The target is the urease accessory protein UreE from Pseudomonas aeruginosa.

Target sequence: MLVIHQRLPARSPRWDEELHLTYEARSKSRLRCFAASGEEVGLFLERGQPPLADGDCLEARDGRLVRVVARSERLLHVTCASPLELTRAAYHLGNRHVALQVGDGWLRLLDDYVLKAMLEQLGATVEAIEAPFQPEHGAYGGGHHHSHHGEAEFNYAPRLHQFGVRR

Starting minibinder sequence: GAEPIIRKVREIIAAVEDEADKDYMKMLLDLLEKSPGETKKIVGSLRAALRRLDPSYRRFYRELKALLREYERELAAEEAAQ

Folding the sequences together gives this model.
Amino acid sequence: MLVIHQRLPARSPRWDEELHLTYEARSKSRLRCFAASGEEVGLFLERGQPPLADGDCLEARDGRLVRVVARSERLLHVTCASPLELTRAAYHLGNRHVALQVGDGWLRLLDDYVLKAMLEQLGATVEAIEAPFQPEHGAYGGGHHHSHHGEAEFNYAPRLHQFGVRR
Amino acid sequence: GAEPIIRKVREIIAAVEDEADKDYMKMLLDLLEKSPGETKKIVGSLRAALRRLDPSYRRFYRELKALLREYERELAAEEAAQ
């Protein structure tokens, strides 16, 4: 089993193993999964860090380097009749803390029937696709902390770019 | 039917403080009431969203998950009877 406690600060041009992970899996600090080789993997990362991104490098306890690969998953691909409409859609989705991938002339988000219906009511064209998901990072980074907290919120969860998650 | 799920969603909306969570649940509620033929898809989106919600919603997650299982069981029973 690959045991991984450490994210490396820089990407590596070499790796011994790959992890193909959905966005949800990349958002977890604790995860059991399987590497591309089929070897079982235990992730035990520091809490409160941003989700793993495509190309991120991890170091296993045995010294092997592991590359994160964003796995294709069900997404909504969003376009609008005008750049102004697309900009407004992005603003409203961002206000709801929806994780968005921003492209030239399009947006992508995780498949969600409720948000699809809302976007179509606003006049957007929404198509279901299979693609890797690499959403924009939040302005304030990952999970919040408790150096000033009355509740156990500090480092209890990375802030997720998901529907209904507060920021 | 979906009435127990609809009733639970209304309870959650009344209890939830985060405006983004509340807004999402209100949109979901509207779709459940207006689109009974799409209930399975709407429930699927709700279940995915509940996994991403703040742990403070844990009691609602458990209650709603139980209702979703019961609803899905009823659908399976209706299909088998046809």
């Amino acid at each position: 089993m690959l045991v991984i406690h450490q994210r490396l600060p820089a990407r590596s041009p070499r790796w011994d193993e790959e992890l193909h992970l959905t966005y949800e899996a990349r958002s977890k600090s604790r995860l059991r999964c399987f590497a591309a080789s089929g070897e079982e993997v235990g992730l035990f990362l520091e809490r409160g860090q941003p989700p793993l991104a495509d190309g991120d490098c991890l170091e296993a306890r045995d010294g092997r380097l592991v590359r994160v690969v964003a796995r294709s998953e069900r997404l909504l691909h969003v376009t609008c009749a005008s750049p102004l409409e697309l900009t407004r859609a992005a603003y409203h989705l961002g206000n709801r803390h929806v994780a968005l991938q921003v492209g030239d002339g399009w947006l992508r988000l995780l498949d969600d029937y409720v948000l699809k219906a809302m976007l179509e009511q606003l006049g957007a064209t929404v198509e279901a696709i299979e693609a890797p998901f690499q959403p924009e990072h939040g302005a304030y980074g990952g999970g919040h902390h408790h150096s000033h907290h009355g509740e156990a919120e500090f480092n209890y969860a990375p802030r997720l770019h998901q529907f209904g998650v507060r920021r | 039917g979906a009435e127990p799920i609809i009733r639970k969603v209304r309870e959650i909306i009344a209890a939830v403080e985060d405006e983004a969570d509340k807004d999402y649940m209100k949109m979901l509620l509207d779709l459940l009431e207006k689109s009974p033929g799409e209930t399975k898809k709407i429930v699927g989106s709700l279940r995915a969203a509940l996994r991403r919600l703040d742990p403070s919603y844990r009691r609602f997650y458990r209650e709603l998950k139980a209702l979703l299982r019961e609803y899905e069981r009823e659908l399976a029973a209706e299909e088998a009877a046809q």

Every structure and outcome here is computed: a model's judgment of the interface settles each comparison, and nothing is measured at the bench.

Problem: Trial 1 changes binder tyrosine 24 to lysine. This helix 2 residue hydrogen-bonds to target Asp112 and lies against target Asp112, Val114 and Leu115. What happens?

Solution: Predicted affinity falls sharply, and the starting design remains the incumbent, the best so far. The model cannot place the variant reliably. Lysine could in principle pair with an aspartate, but it probably cannot cover the neighbouring hydrophobic side chains as a broad ring does.

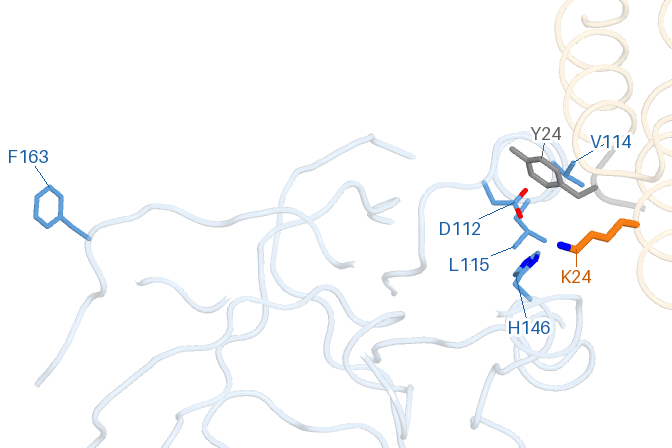
Binder tyrosine 24 to lysine, with the old side chain gray, the new one orange, and target Asp112, Val114 and Leu115 among the residues in blue. Throughout, dashed lines are the polar contacts of just the one model drawn; the discussion ignores those that don't recur across predictions.

Problem: Binder Asp21, in helix 2, has no consistent target contact. How does trial 2, aspartate 21 to histidine, fare?

Solution: There is a large fall in predicted affinity, and no dependable pose emerges. Losing the negative charge may matter, although the contacts do not explain the result.

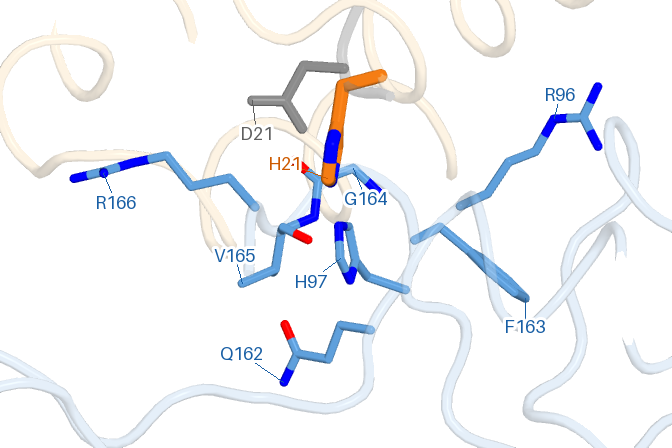
Binder aspartate 21 to histidine, overlaid on the incumbent's pose near target Arg96, His97 and Arg166.

Problem: Trial 3 takes binder arginine 52 to glutamine, at a helix 3 position that only grazes target Asp112. What follows?

Solution: Predicted affinity falls steeply, leaving the binder's placement uncertain. Glutamine is polar but shorter and neutral, so arginine's reach or charge may count for more than its faint contact suggests.

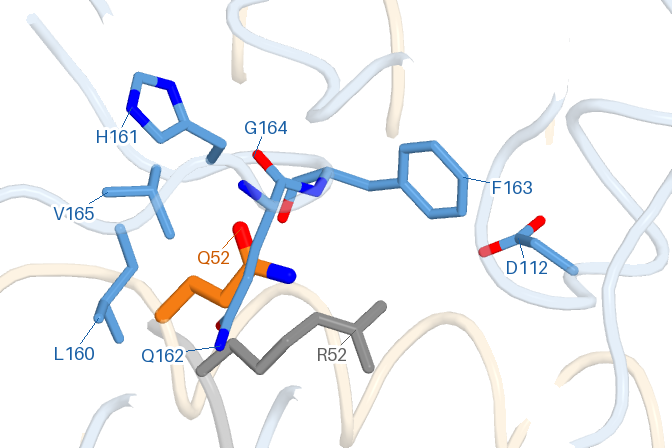
Binder arginine 52 to glutamine, superimposed on the incumbent's pose beside target Asp112, Leu160 and His161.

Problem: Binder Asp18 sits in the loop before helix 2 without a regular target partner. What does trial 4, aspartate 18 to glutamate, do?

Solution: The replacement brings a heavy fall in predicted affinity and an unresolved binding mode. No contact accounts for this. Since the charge is kept, the loop may prefer aspartate's shorter shape.

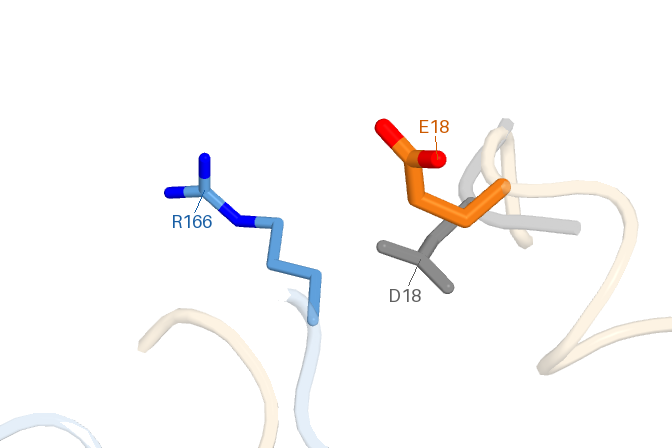
Binder aspartate 18 to glutamate, laid over the incumbent's pose with target Arg166.

Problem: Trial 5 changes binder arginine 52 to asparagine, again where helix 3 brushes target Asp112. How does it compare with the incumbent?

Solution: Predicted affinity falls far below the incumbent's, and the model settles on no clear arrangement. Like glutamine, asparagine offers a neutral amide, apparently a poor substitute for a long, positive side chain.

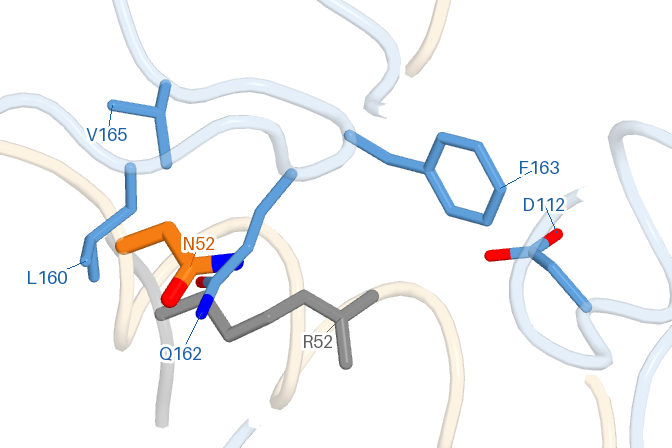
Binder arginine 52 to asparagine, overlaid on the incumbent's pose near target Asp112, Leu160 and Phe163.

Problem: Binder Gly44, in helix 3, makes no lasting contact with the target. What comes of trial 6, glycine 44 to lysine?

Solution: Predicted affinity rises, and the variant becomes the incumbent. The lysine has no lasting contact either, but the pose shifts. Binder Ser45 gains hydrogen bonds to target Asp112 and the backbone of target Val114. Binder Tyr24 leaves target Asp112 and meets target Arg96, while binder Leu31 loses target Ala117. Lysine favors a helix more than glycine does, so the benefit may come from a steadier helix 3.

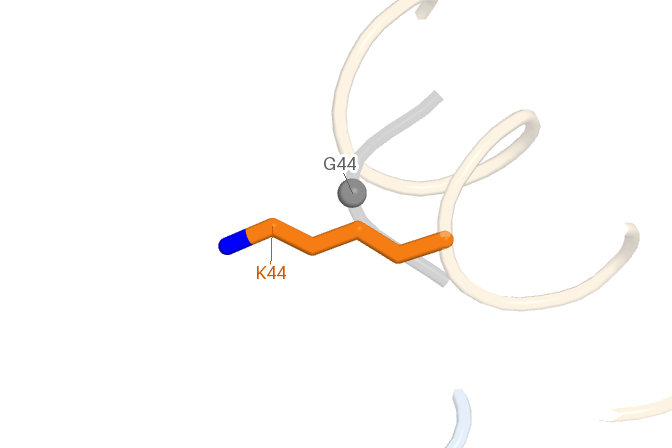
Binder glycine 44 to lysine, with no target residue near enough to draw.

Problem: Binder Arg52 now hydrogen-bonds to the backbone of target Arg96, bonds through its own backbone to target His97, and rests against target His97 and Val98. What is the effect of trial 7, arginine 52 to isoleucine?

Solution: Predicted affinity falls markedly, with no trustworthy pose. Isoleucine's side chain cannot donate a hydrogen bond and, like both amides tried here, lacks the length and charge that seem to matter.

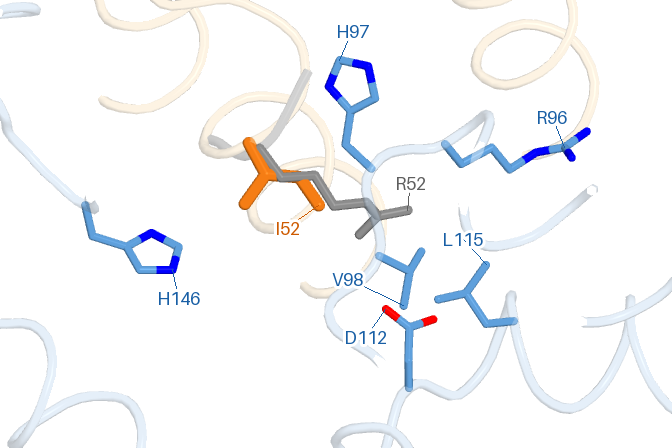
Binder arginine 52 to isoleucine, set on the incumbent's pose beside target Arg96, His97 and Val98.

Problem: In this incumbent, binder Asp21 forms a salt bridge with target Arg166. Where does trial 8, aspartate 21 to glutamine, lead?

Solution: It leads to a steep fall in predicted affinity, and the binder's position becomes doubtful. A neutral amide cannot form a salt bridge, and together with the histidine result this suggests a need for negative charge.

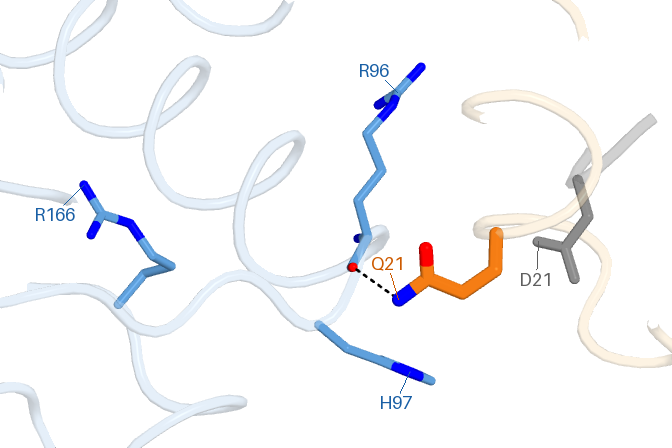
Binder aspartate 21 to glutamine, shown with target Arg96, His97 and Arg166.

Problem: Trial 9 turns binder glutamate 38 to tyrosine, in the loop before helix 3. The glutamate leans on target Tyr113. What is the result?

Solution: Predicted affinity falls a long way. The new ring still touches target Tyr113, but the binder adopts a different pose. Added bulk or lost charge may disfavor the earlier arrangement, even though aromatic rings often pack well together.

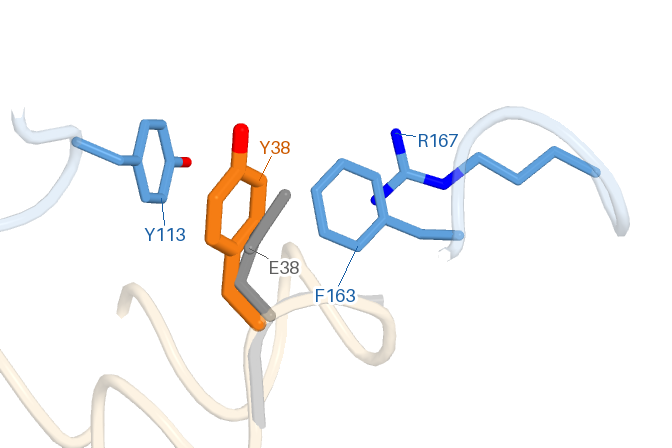
Binder glutamate 38 to tyrosine, with the old binder laid onto the new pose near target Tyr113, Phe163 and Arg167.

Problem: Binder Ile42, in helix 3, nestles against target Tyr113 and Val114. How does trial 10, isoleucine 42 to threonine, turn out?

Solution: A large fall in predicted affinity follows, and the model finds no convincing complex. Threonine keeps the branching but is smaller and carries a hydroxyl, which probably suits this hydrophobic patch poorly.

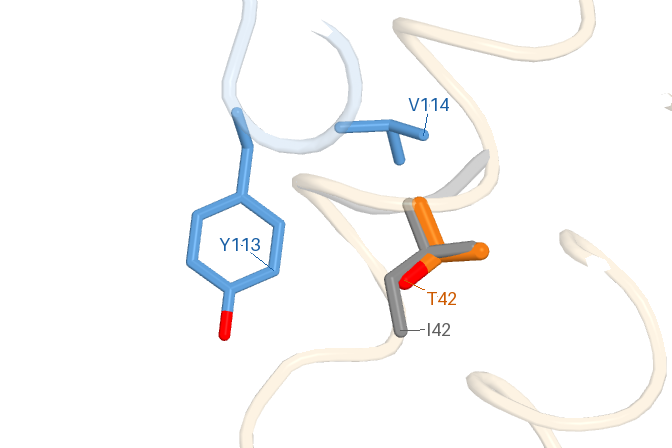
Binder isoleucine 42 to threonine, overlaid on the incumbent's pose with target Tyr113 and Val114.

Problem: Trial 11 changes binder serine 45 to threonine in helix 3. The serine hydrogen-bonds to target Asp112 and the backbone of target Tyr113 and Val114, and also presses against that valine. What does an extra methyl group do?

Solution: Predicted affinity falls sharply, and the variant cannot be positioned with confidence. The hydroxyl survives, but the methyl may crowd the target backbone or turn the hydroxyl away from its partners.

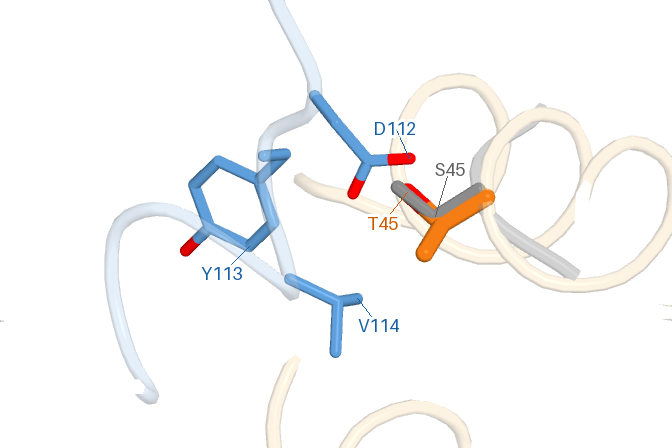
Binder serine 45 to threonine, superimposed on the incumbent's pose by target Asp112, Tyr113 and Val114.

Problem: Binder Lys41, in helix 3, lies against target Tyr113. What happens in trial 12, lysine 41 to serine?

Solution: The fall in predicted affinity is large. Serine still meets target Tyr113, in a shifted pose. Lysine's long hydrocarbon stem probably covers the ring better than such a short side chain can.

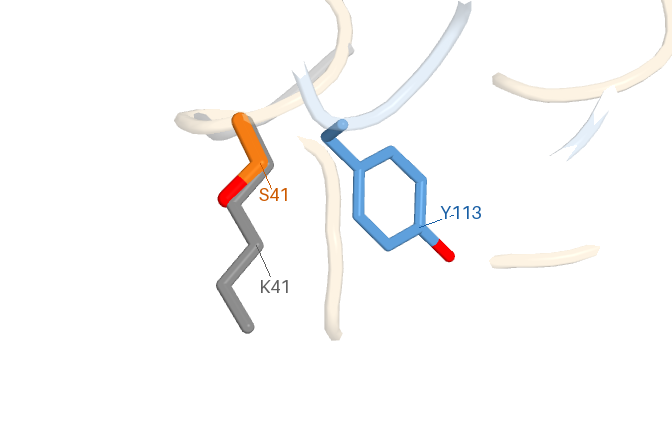
Binder lysine 41 to serine, with the old binder placed on the new pose beside target Tyr113.

Problem: Binder Asp23, in helix 2, pairs with target Arg96 in the starting design but has no stable contact in the incumbent. How does trial 13, aspartate 23 to glutamate, fare?

Solution: Predicted affinity rises, making this the new incumbent. Glutamate shows no stable contact here either. The pose adjusts, with binder Arg52 losing its backbone hydrogen bond to target His97 and binder Leu53 parting from target Arg96. These losses do not explain the gain, though glutamate's greater helix preference might.

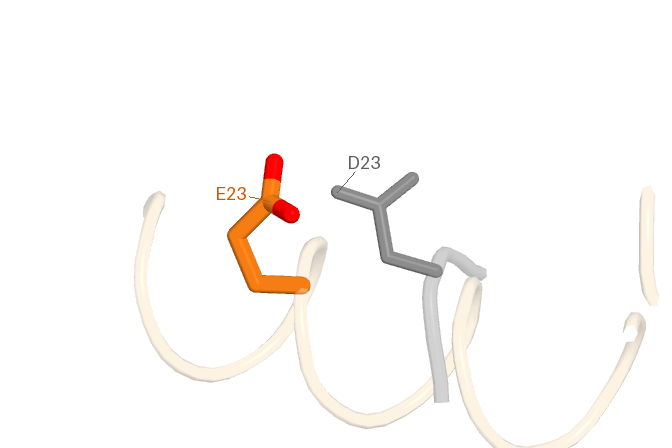
Binder aspartate 23 to glutamate, with no target residue close enough to show.

Problem: Trial 14 takes binder serine 35 to tyrosine, at a loop position that just skims target Tyr113. What follows?

Solution: Predicted affinity falls heavily, and no reliable placement is found. The loop may lack room for a large ring or may rely on serine for its shape, but the contacts leave the cause open.

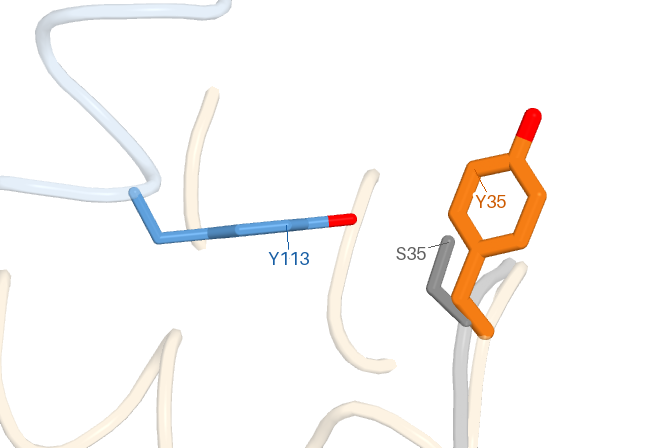
Binder serine 35 to tyrosine, laid over the incumbent's pose next to target Tyr113.

Problem: Binder Asp21 has no persistent target partner in the current incumbent. What comes of trial 15, aspartate 21 to arginine?

Solution: With the charge reversed, predicted affinity falls steeply and the pose is uncertain. Arginine may be repelled by the target's own arginines, and like histidine and glutamine it removes an apparently useful acid.

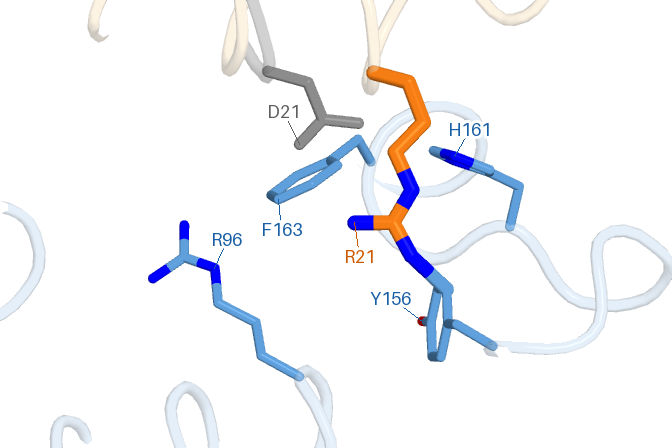
Binder aspartate 21 to arginine, with target Arg96, Tyr156, His161 and Phe163.

Problem: Trial 16 applies binder serine 45 to threonine to the incumbent carrying Glu23. The serine retains its hydrogen bonds to target Asp112 and the backbone of target Tyr113 and Val114, and still touches the valine. What happens in this setting?

Solution: Once more predicted affinity falls sharply, without a credible pose. The repeat supports the inference that this spot has little room for a branched side chain.

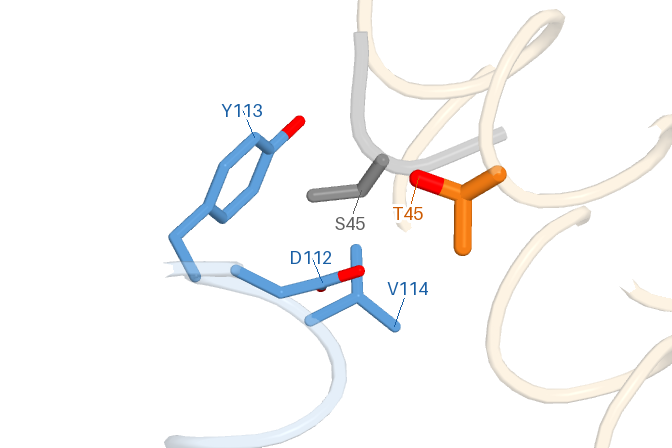
Binder serine 45 to threonine, alongside target Asp112, Tyr113 and Val114.

Problem: Binder Leu28, in helix 2, rests on target Val114. What is the effect of trial 17, leucine 28 to alanine?

Solution: Predicted affinity rises, and the replacement joins the incumbent. Alanine still touches target Val114 as the pose shifts. Binder Ala15 and Glu17 gain backbone-to-backbone hydrogen bonds with target His161 and Arg159 respectively, and the backbone of binder Val16 also bonds to target His161. Binder Ser45 gives up its hydrogen bond to target Asp112 and its contacts with target Val114. The smaller side chain probably lets the binder settle where it can pair with the target loop.

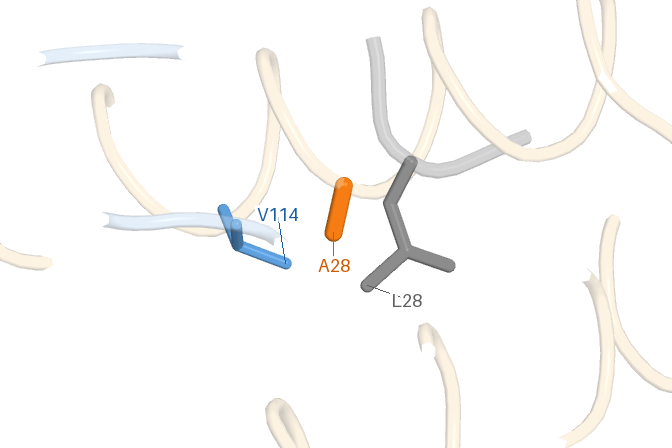
Binder leucine 28 to alanine, beside target Val114.

Problem: Binder Asp21 now makes a salt bridge with target Arg159. How does trial 18, aspartate 21 to glutamate, compare?

Solution: Predicted affinity is essentially unchanged, so the incumbent stays. Glutamate finds no regular partner, the pose moves, and the backbone hydrogen bonds from binder Ala15, Val16 and Glu17 disappear, while binder Ser45 again touches target Val114. Only this replacement at position 21 keeps the charge, and only this one is tolerated. Charge may therefore matter more than a particular salt bridge, although the trials start from different incumbents.

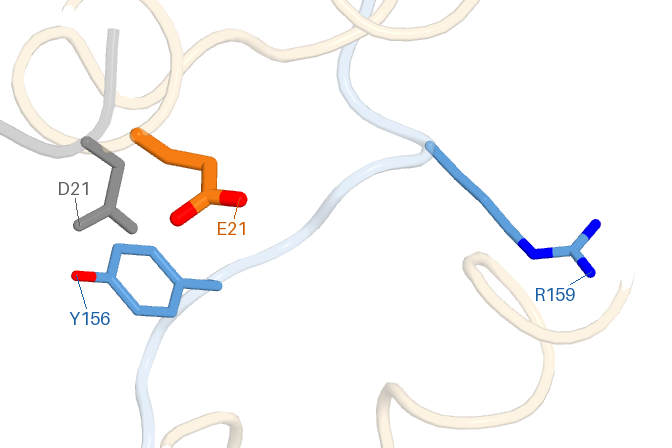
Binder aspartate 21 to glutamate, with target Tyr156 and Arg159.

The best design overall comes from trial 17 and carries glycine 44 to lysine, aspartate 23 to glutamate and leucine 28 to alanine. Its predicted affinity is far above that of the start, and its interface is modelled with confidence.

Final sequence: GAEPIIRKVREIIAAVEDEADKEYMKMALDLLEKSPGETKKIVKSLRAALRRLDPSYRRFYRELKALLREYERELAAEEAAQ

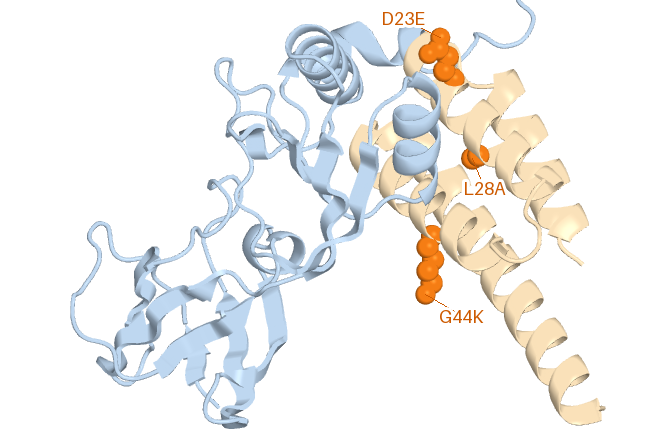
The whole final complex, with the target pale blue, the binder pale orange and the side chains that differ from the start as orange spheres.

The predictions favor a binder that covers the target's hydrophobic patch of Tyr113, Val114, Leu115, Ala117 and Met118. On the binder, that means an aromatic Tyr24, flanked by the untested Met27 and Leu31, with a small residue at 28. Binder Glu38, the long Lys41 and the hydrophobic Ile42 gather around target Tyr113, whose backbone hydrogen-bonds to the compact binder Ser45.

Around this patch, the predictions favor complementary charges and backbone pairing. In the final model, binder Asp18 and Asp54 and the acid at 21 form salt bridges with target Arg159, binder Glu23 with target Arg96, and binder Arg51 with target Glu24. Binder Arg52 reaches the backbone of target Arg96, binder residues 15 to 17 pair with the target loop from Arg159 to His161, and binder Tyr57 and Phe60 cover target Leu160. Helix-friendly residues appear helpful at binder positions 23 and 44.

The binder replacements to avoid, by these predictions, are those that remove the acid at 21, the ring at 24 or the arginine at 52, lengthen Asp18, put small polar residues at 41 or 42, branch Ser45, or add tyrosine at 35 or 38.